The surface addressed here posed a mixed chemical problem: a greasy patch that rewards nonpolar side chains, set among lysines that repel positive charge and invite acids. A binder had to cover the first without mishandling the second. The target was an HPr family phosphocarrier protein from Geotoga petraea; proteins of this family relay phosphoryl groups, classically during bacterial sugar uptake. The binder was a helical miniprotein of 94 residues.

Target sequence: MEKLALEVKNEEGFHIKPLTNLSKKLKGIDVDVVIKANGKESNIKSILGVLALGIKKGDQVEFKISGKEEQKAKDIIVEMEKEGFEN

Starting binder sequence: SRRKVVRGLRKVIKKLKKDEEFLDFVEVVKEGEGVEAVRSLSPEQRRNVVFGQAPHLKELYEEGEGEKVSSKEVRDALDELIDEVIDVIIEAVQ

Backbone model:
């Protein structure tokens, strides 16, 4: 299991665009990604559930990444974070 | 104010129907969790989904218009608006 903790710096938070992009990039990867924020959590397979977490700028977010390709998924998320989860 | 609520509604709906990001989102939902996941969202979940796209509506929802006595009417109107946006998503996904 890999873990990644980050602070949301995007002014618009985890809105439709970055979450849709993440979902697309994880498609076909053998991994389970759980996103935890604001005392709640959701699996990335439920993009609606992640949107429903209400993640906004300044929030602390934890990714719990497990599966055969967990390192590949972690690398993807790290690269998106370096880009600021930009539109 | 009702005027701010109506303006927010116009912005959200207008953007969603023709937005390339929305269309990408619709495809992800279609290929993954499907339309029933949208229908199953609780009222709180619906608010979080919509307010992520329209933070000015969240501000109105939490502060209420004017005094706290009238905040129920504003929140009820925003809940109806949220349901209309969710219906747009359902129509697009199914």
């Amino acid at each position: 299991m890999e873990k990644l903790a980050l602070e949301v710096k995007n002014e618009e938070g985890f809105h439709i665009k970055p979450l849709t992009n993440l979902s697309k990039k994880l498609k076909g990867i053998d991994v389970d990604v759980v996103i935890k924020a604001n005392g709640k959590e959701s699996n990335i397979k439920s993009i609606l559930g992640v949107l429903a977490l209400g993640i906004k700028k300044g929030d602390q977010v934890e990714f719990k990444i497990s599966g055969k390709e967990e390192q590949k998924a972690k690398d993807i998320i790290v690269e998106m974070e370096k880009e600021g989860f930009e539109n | 104010s009702r005027r701010k609520v109506v303006r927010g509604l116009r912005k959200v709906i207008k953007k969603l129907k023709k937005d390339e990001e929305f269309l990408d989102f619709v495809e992800v939902v279609k290929e993954g969790e499907g339309v029933e996941a949208v229908r199953s969202l609780s009222p709180e979940q619906r608010r979080n989904v919509v307010f992520g796209q329209a933070p000015h509506l969240k501000e109105l929802y939490e502060e209420g218009e004017g005094e706290k006595v009238s905040s129920k009417e504003v929140r009820d109107a925003l809940d109806e608006l949220i349901d209309e946006v969710i219906d747009v998503i359902i129509e697009a996904v199914q």

Both the structures and the outcomes described below were computed, by predicting each complex and judging its interface; nothing was measured.

In the starting model, binder helix 2 supplied much of the contact. Its Phe25 lay against target Ile16, Ile47, Leu48 and Leu51, with Val28 and Val29 beside it on Ile47 and Leu48. Around them, binder Glu21, Asp24 and Glu31 formed salt bridges with target Lys17, Lys24 and Lys27, and Glu33 hydrogen-bonded to Ser46 and to the backbone of Ile47 and Leu48. Binder helix 4 covered the neighboring ground, with Gln45, Asn48 and Val49 at target Ala52 and Gln53 near His15 and Ile16. Each trial below altered the best design so far.

The first trial made the edit p.Gln45Glu, in binder helix 4. Its status: predicted affinity was retained, about level with the best design so far, which stayed unchanged. Gln45 had rested against target Ala52, and Glu45 did the same. The two side chains are nearly equal in size, and Ala52 has no charge to reward or punish the new acid, which probably explains the small effect.

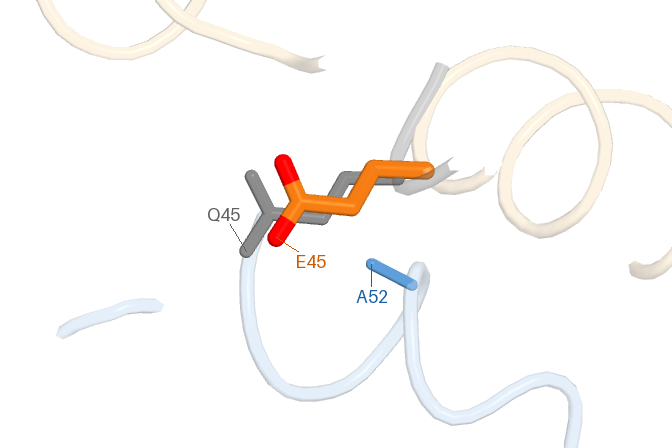
Close-up of p.Gln45Glu, with the old side chain in gray, the new one in orange and target Ala52 in blue. Throughout, dashed lines are the polar contacts of just the one model drawn; the text follows the consensus of the predictions, so the two can differ.

The next trial paired p.Glu33Lys, in helix 2, with p.Gln45Asn, in helix 4. For the binder carrying both, association with the target was predicted to be strongly disfavored, and the pair was dropped. Glu33 had held Ser46 and the backbone of Ile47 and Leu48, while Gln45 had touched Ala52. The model could not place the new complex reliably, so the replacement contacts cannot be read. Putting a positive charge where an acid had been, on a lysine-rich surface, may have contributed, but the two edits were not separated.

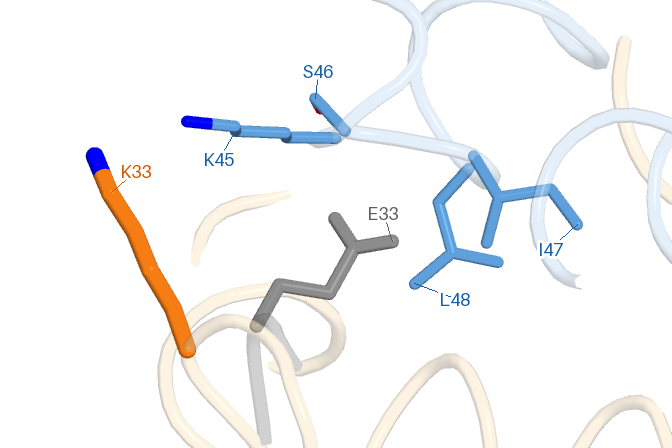
Close-up of p.Glu33Lys, with target Lys45, Ser46, Ile47 and Leu48.

The following trial introduced p.Lys17Pro in helix 1 of the binder, a residue not to be confused with the target's own Lys17. Its modelled consequence for complex formation was a gain, and Pro17 was carried forward. Neither the old lysine nor the new proline made a lasting contact with the target. The contacts therefore do not explain the improvement.

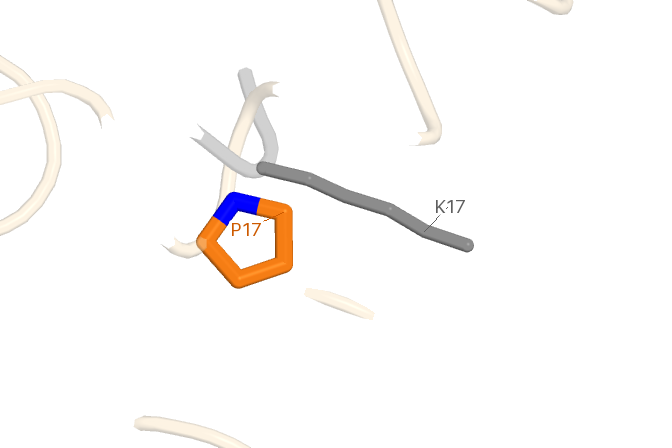
Close-up of p.Lys17Pro, where no target residue lies close enough to be drawn.

Two edits then came together: p.Arg2Phe in helix 1 and p.Val38Pro in helix 3. Carrying them, the binder was predicted to form a stronger interaction than the best design so far, and both were kept. Residue 2 stayed clear of the target before and after. Val38 had sat against target Leu48, and Pro38 kept only a marginal touch there. Elsewhere, Val29 reached Ile47, and the backbones of Glu33 and Gly52 hydrogen-bonded to those of Lys45 and Ile16, while Glu33 lost its contacts with Ser46 and the backbone of Leu48. This mixed exchange does not show which edit helped.

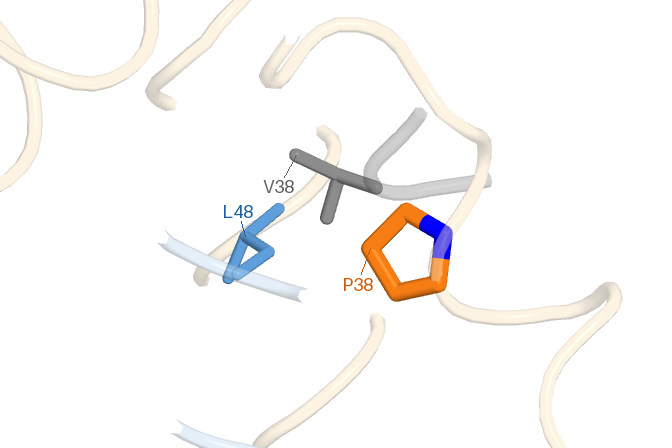
Close-up of p.Val38Pro, with target Leu48.

In helix 4, the edit p.Gln53Leu was tried next. By the model's reckoning, this variant was a much stronger binder than the best design so far, and Leu53 was carried forward. Both side chains lay against target Ile16, but leucine is nonpolar where glutamine is polar, so it plausibly suits that greasy neighbor better. Other contacts appeared as well: Asp24 against Lys24, Val49 against Leu48, and a hydrogen bond from Ser71 to Glu12. Some of the gain may lie there.

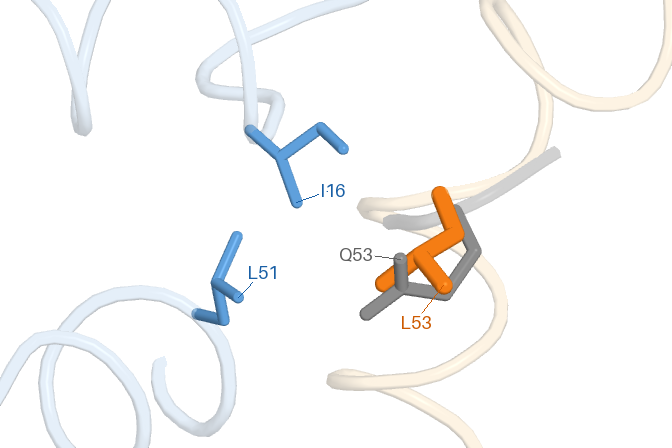
Close-up of p.Gln53Leu, with target Ile16 and Leu51.

The trial after that made p.Lys11Glu in helix 1. What it did to this binder, as predicted, was keep affinity about unchanged, and the edit was not adopted. Neither Lys11 nor Glu11 held any lasting contact with the target. With the residue away from the interface, even a full reversal of charge had little to act on.

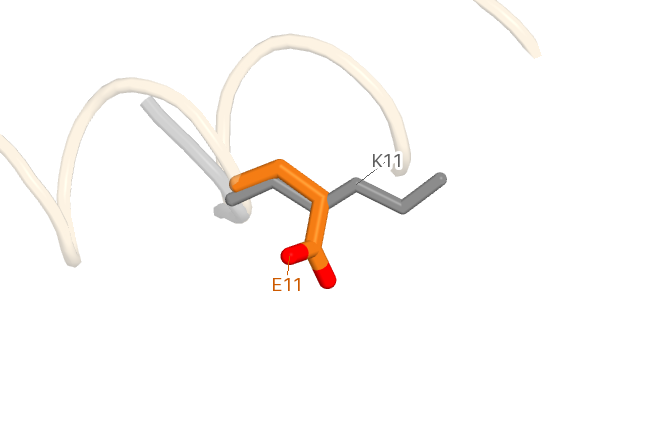
Close-up of p.Lys11Glu, where no target residue lies close enough to be drawn.

The edit p.Glu31Leu, in helix 2, followed. Its status: predicted affinity was retained at about the same level, and Glu31 stayed in the design. Glu31 had formed a salt bridge with target Lys27, whereas Leu31 only grazed that lysine, and Val49 no longer reached Leu48. The modelled salt bridge therefore seems to have been worth little overall, despite its sensible pairing of charges.

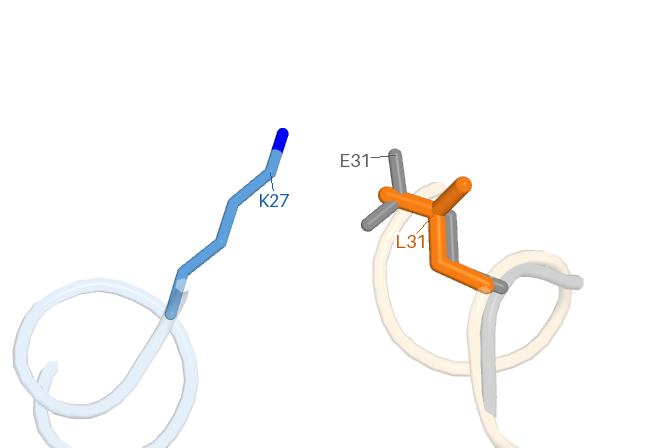
Close-up of p.Glu31Leu, with target Lys27.

Helix 1 was revisited with p.Arg3Glu. For the binder carrying it, association with the target was predicted to be on par with the best design so far, which was left as it was. Residue 3 met no target residue in either form. At a distance, Glu33 came up against Lys45 and Val49 lost Leu48, small shifts that did not change the overall judgment.

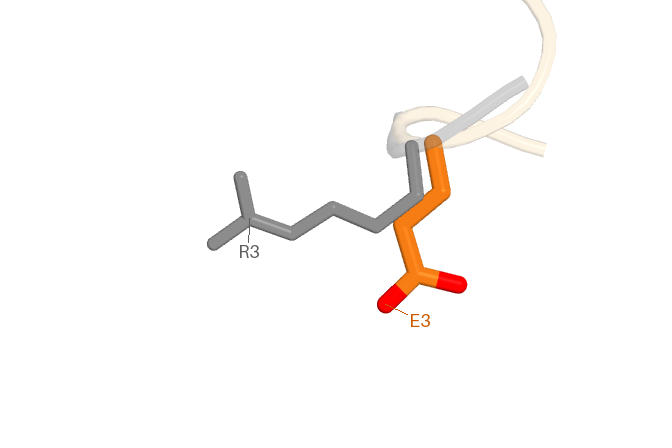
Close-up of p.Arg3Glu, where no target residue lies close enough to be drawn.

Position 38 was then returned to its original residue by p.Pro38Val. The modelled consequence for complex formation was no clear difference, and Pro38 was kept. Both side chains rested against target Leu48, although Val29 lost its contact with Ile47. Both are compact and nonpolar, which probably let either serve. In this later background, then, proline held no evident advantage over valine; Phe2 was never tested alone.

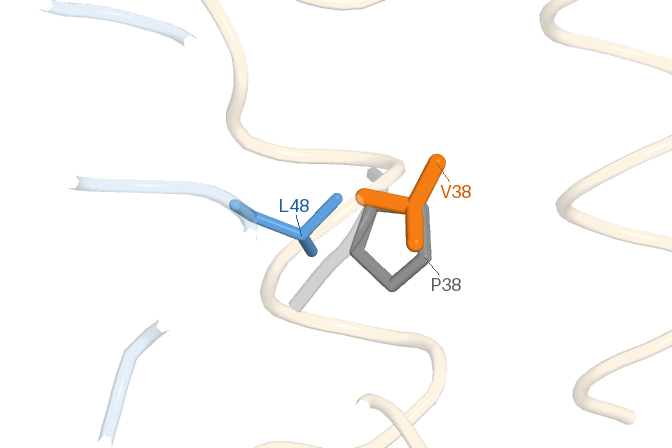
Close-up of p.Pro38Val, with target Leu48.

Another pair combined p.Val29Ile and p.Glu33Ala, both in helix 2. Carrying them, the binder was predicted to interact about as well as the best design so far, and neither was adopted. Ile29 kept Val29's contacts with Ile47 and Leu48. Ala33 gave up the hydrogen bonds of Glu33 to Ser46 and to the backbone of Ile47 and Leu48, leaving a faint touch on Lys45, while Val28 gained Thr20. The larger isoleucine might have offset the loss at 33, but the pair cannot settle that.

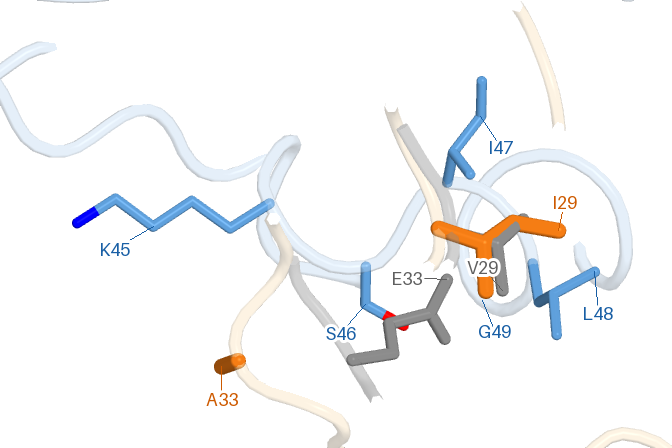
Close-up of p.Val29Ile and p.Glu33Ala, with target Lys45, Ser46, Ile47, Leu48 and Gly49.

Position 38 came up again with p.Pro38Leu. By the model's reckoning, this variant was about as good a binder as the best design so far, and proline remained. Leu38 lay against target Leu48 as Pro38 had, though Val49 lost its own contact with that residue. Proline, valine and leucine are all nonpolar, and that shared character appears to be enough here.

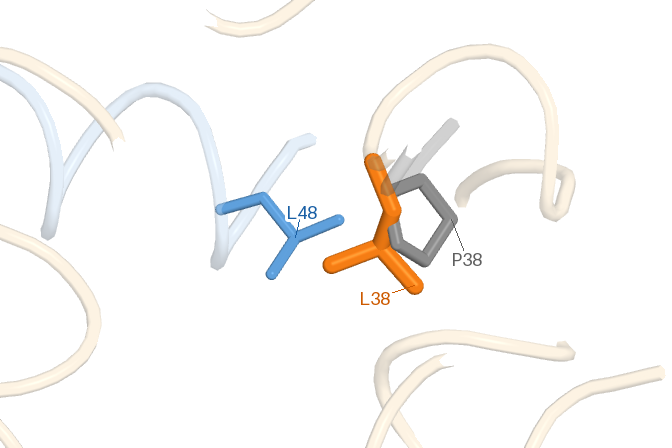
Close-up of p.Pro38Leu, with target Leu48.

The edit p.Val28Pro was placed within helix 2. What it did, as predicted, was lower affinity greatly, and it was rejected. Val28 had lain against target Ser23 and Ile47; Pro28 had only a slight brush with Lys45. Glu21 and Glu59 formed salt bridges with Lys17, but Asp24 lost its contact with Lys24 and Val29 lost Ile47. Proline fits poorly inside a helix, and this likely disturbed the way helix 2 met the target.

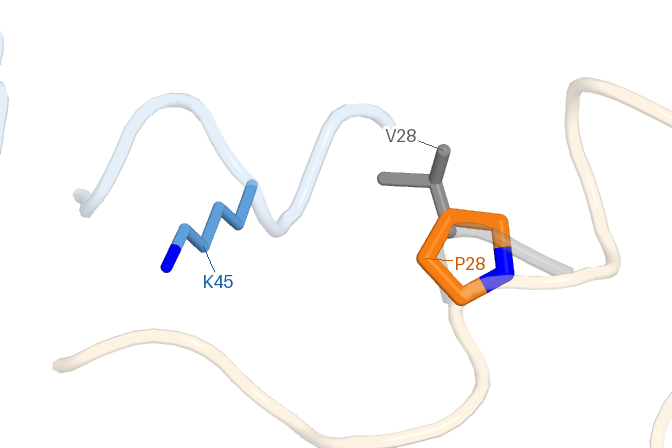
Close-up of p.Val28Pro, with the old binder laid onto the new pose and target Lys45 shown.

Also in helix 2, p.Phe25Lys was tried. Its status: predicted affinity was plainly diminished, and Phe25 was retained. The phenylalanine had covered target Ile16, Ile47, Leu48 and Leu51. Lys25 kept Ile16 but otherwise turned to Lys17 and Thr20, abandoning the rest of the greasy patch. A charged chain is a poor substitute for an aromatic ring on such a surface, which probably accounts for the loss.

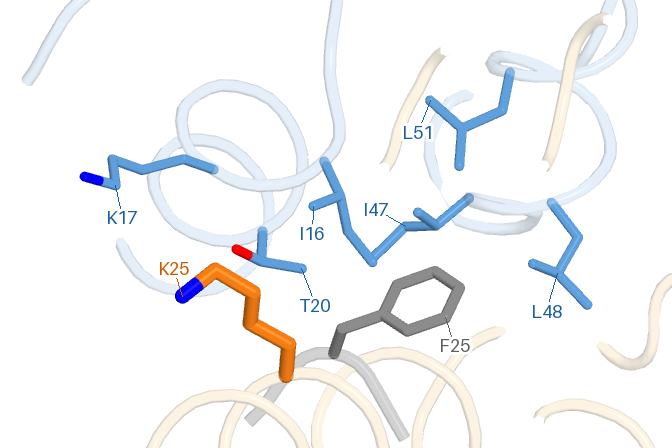
Close-up of p.Phe25Lys, with target Ile16, Lys17, Thr20, Ile47, Leu48 and Leu51.

The pair p.Glu33Ile, in helix 2, and p.Ser71Asn, in helix 5, came next. For the binder carrying both, association was predicted to be on par with the best design so far, and neither was taken up. Ile33 lay against target Lys45 and Ser46, with a backbone-to-backbone hydrogen bond to Lys45, but lost the side-chain hydrogen bonds of Glu33. Asn71 hardly met Glu12, to which Ser71 had hydrogen-bonded, and Arg75 lost its salt bridge there. Why these losses cost so little is not clear from the contacts.

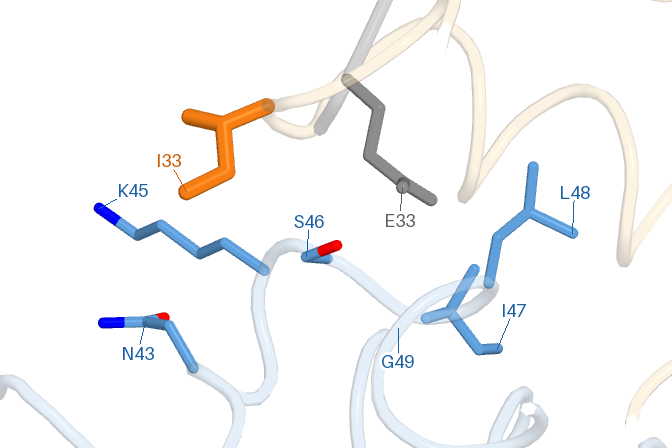
Close-up of p.Glu33Ile, with target Asn43, Lys45, Ser46, Ile47, Leu48 and Gly49.

Position 31 was altered again, by p.Glu31Arg. The modelled consequence for complex formation was no clear difference, and Glu31 stayed. Its salt bridge with target Lys27 gave way to two positive charges near each other. That should be unfavorable in itself, yet the small effect agrees with the leucine result: this spot seems to carry little weight.

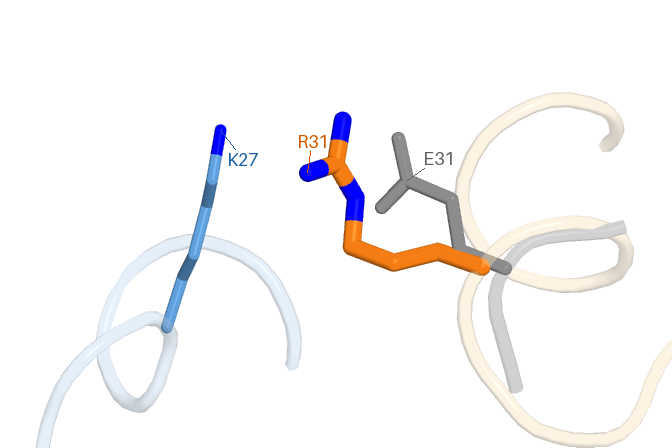
Close-up of p.Glu31Arg, with target Lys27.

A further trial joined p.Val28Ile and p.Glu33Thr, both in helix 2. Carrying them, the binder was predicted to match the best design so far, which was not replaced. Ile28 held Ser23 and Ile47 and added Thr20, as its larger nonpolar side chain might allow. Thr33 only skimmed Lys45 and Ser46, without the hydrogen bonds of Glu33. Any compensation between the two remains unproven.

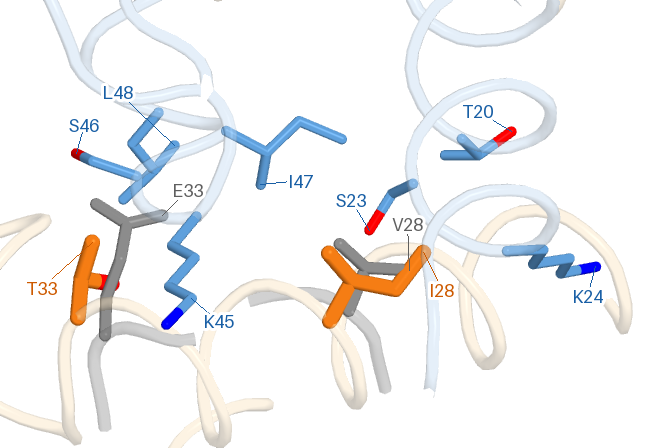
Close-up of p.Val28Ile and p.Glu33Thr, with target Thr20, Ser23, Lys24, Lys45, Ser46, Ile47 and Leu48.

With the trials complete, the best design carried p.Arg2Phe, p.Lys17Pro, p.Val38Pro and p.Gln53Leu, and was predicted to bind far better than the starting binder.

Final binder sequence: SFRKVVRGLRKVIKKLPKDEEFLDFVEVVKEGEGVEAPRSLSPEQRRNVVFGLAPHLKELYEEGEGEKVSSKEVRDALDELIDEVIDVIIEAVQ

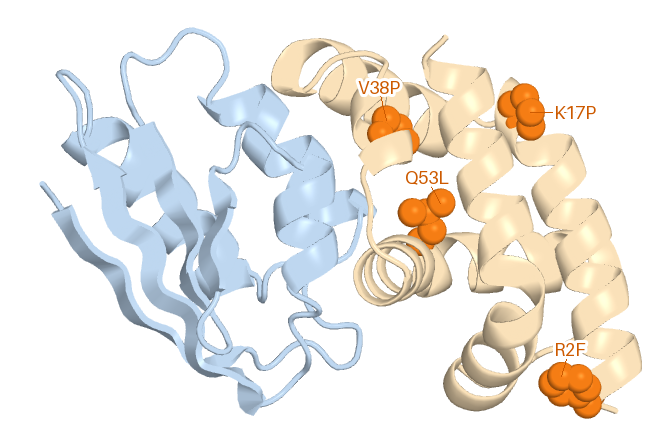
The whole final complex, with the target in pale blue, the binder in pale orange and the side chains that differ from the start as orange spheres.

Taken together, the predictions favor a binder that treats target Ile16, Ile47, Leu48 and Leu51 as its anchor. Position 25 calls for a large nonpolar side chain; phenylalanine served, and lysine did not. Position 28 favors a branched nonpolar residue that suits a helix: valine served, isoleucine was tolerated alongside another edit, and proline was strongly disfavored. Valine at 29 covers Ile47 and Leu48, and isoleucine kept those contacts. Leucine at 53 is favored over glutamine beside Ile16, while position 38 asks only for a nonpolar residue against Leu48.

Around this core, acids at 21 and 24 suit target Lys17 and Lys24, though neither was varied. The acid at 31 appears dispensable. At 33, alanine, isoleucine and threonine were all tolerated, each alongside another edit, so glutamate's hydrogen bonds do not look essential; lysine there is best avoided, with the caution that it was tried only together with asparagine at 45. At 45 itself, glutamine and glutamate were equivalent against Ala52. Away from the interface, proline at 17 was favored for reasons the contacts do not reveal, and the share owed to phenylalanine at 2 remains open.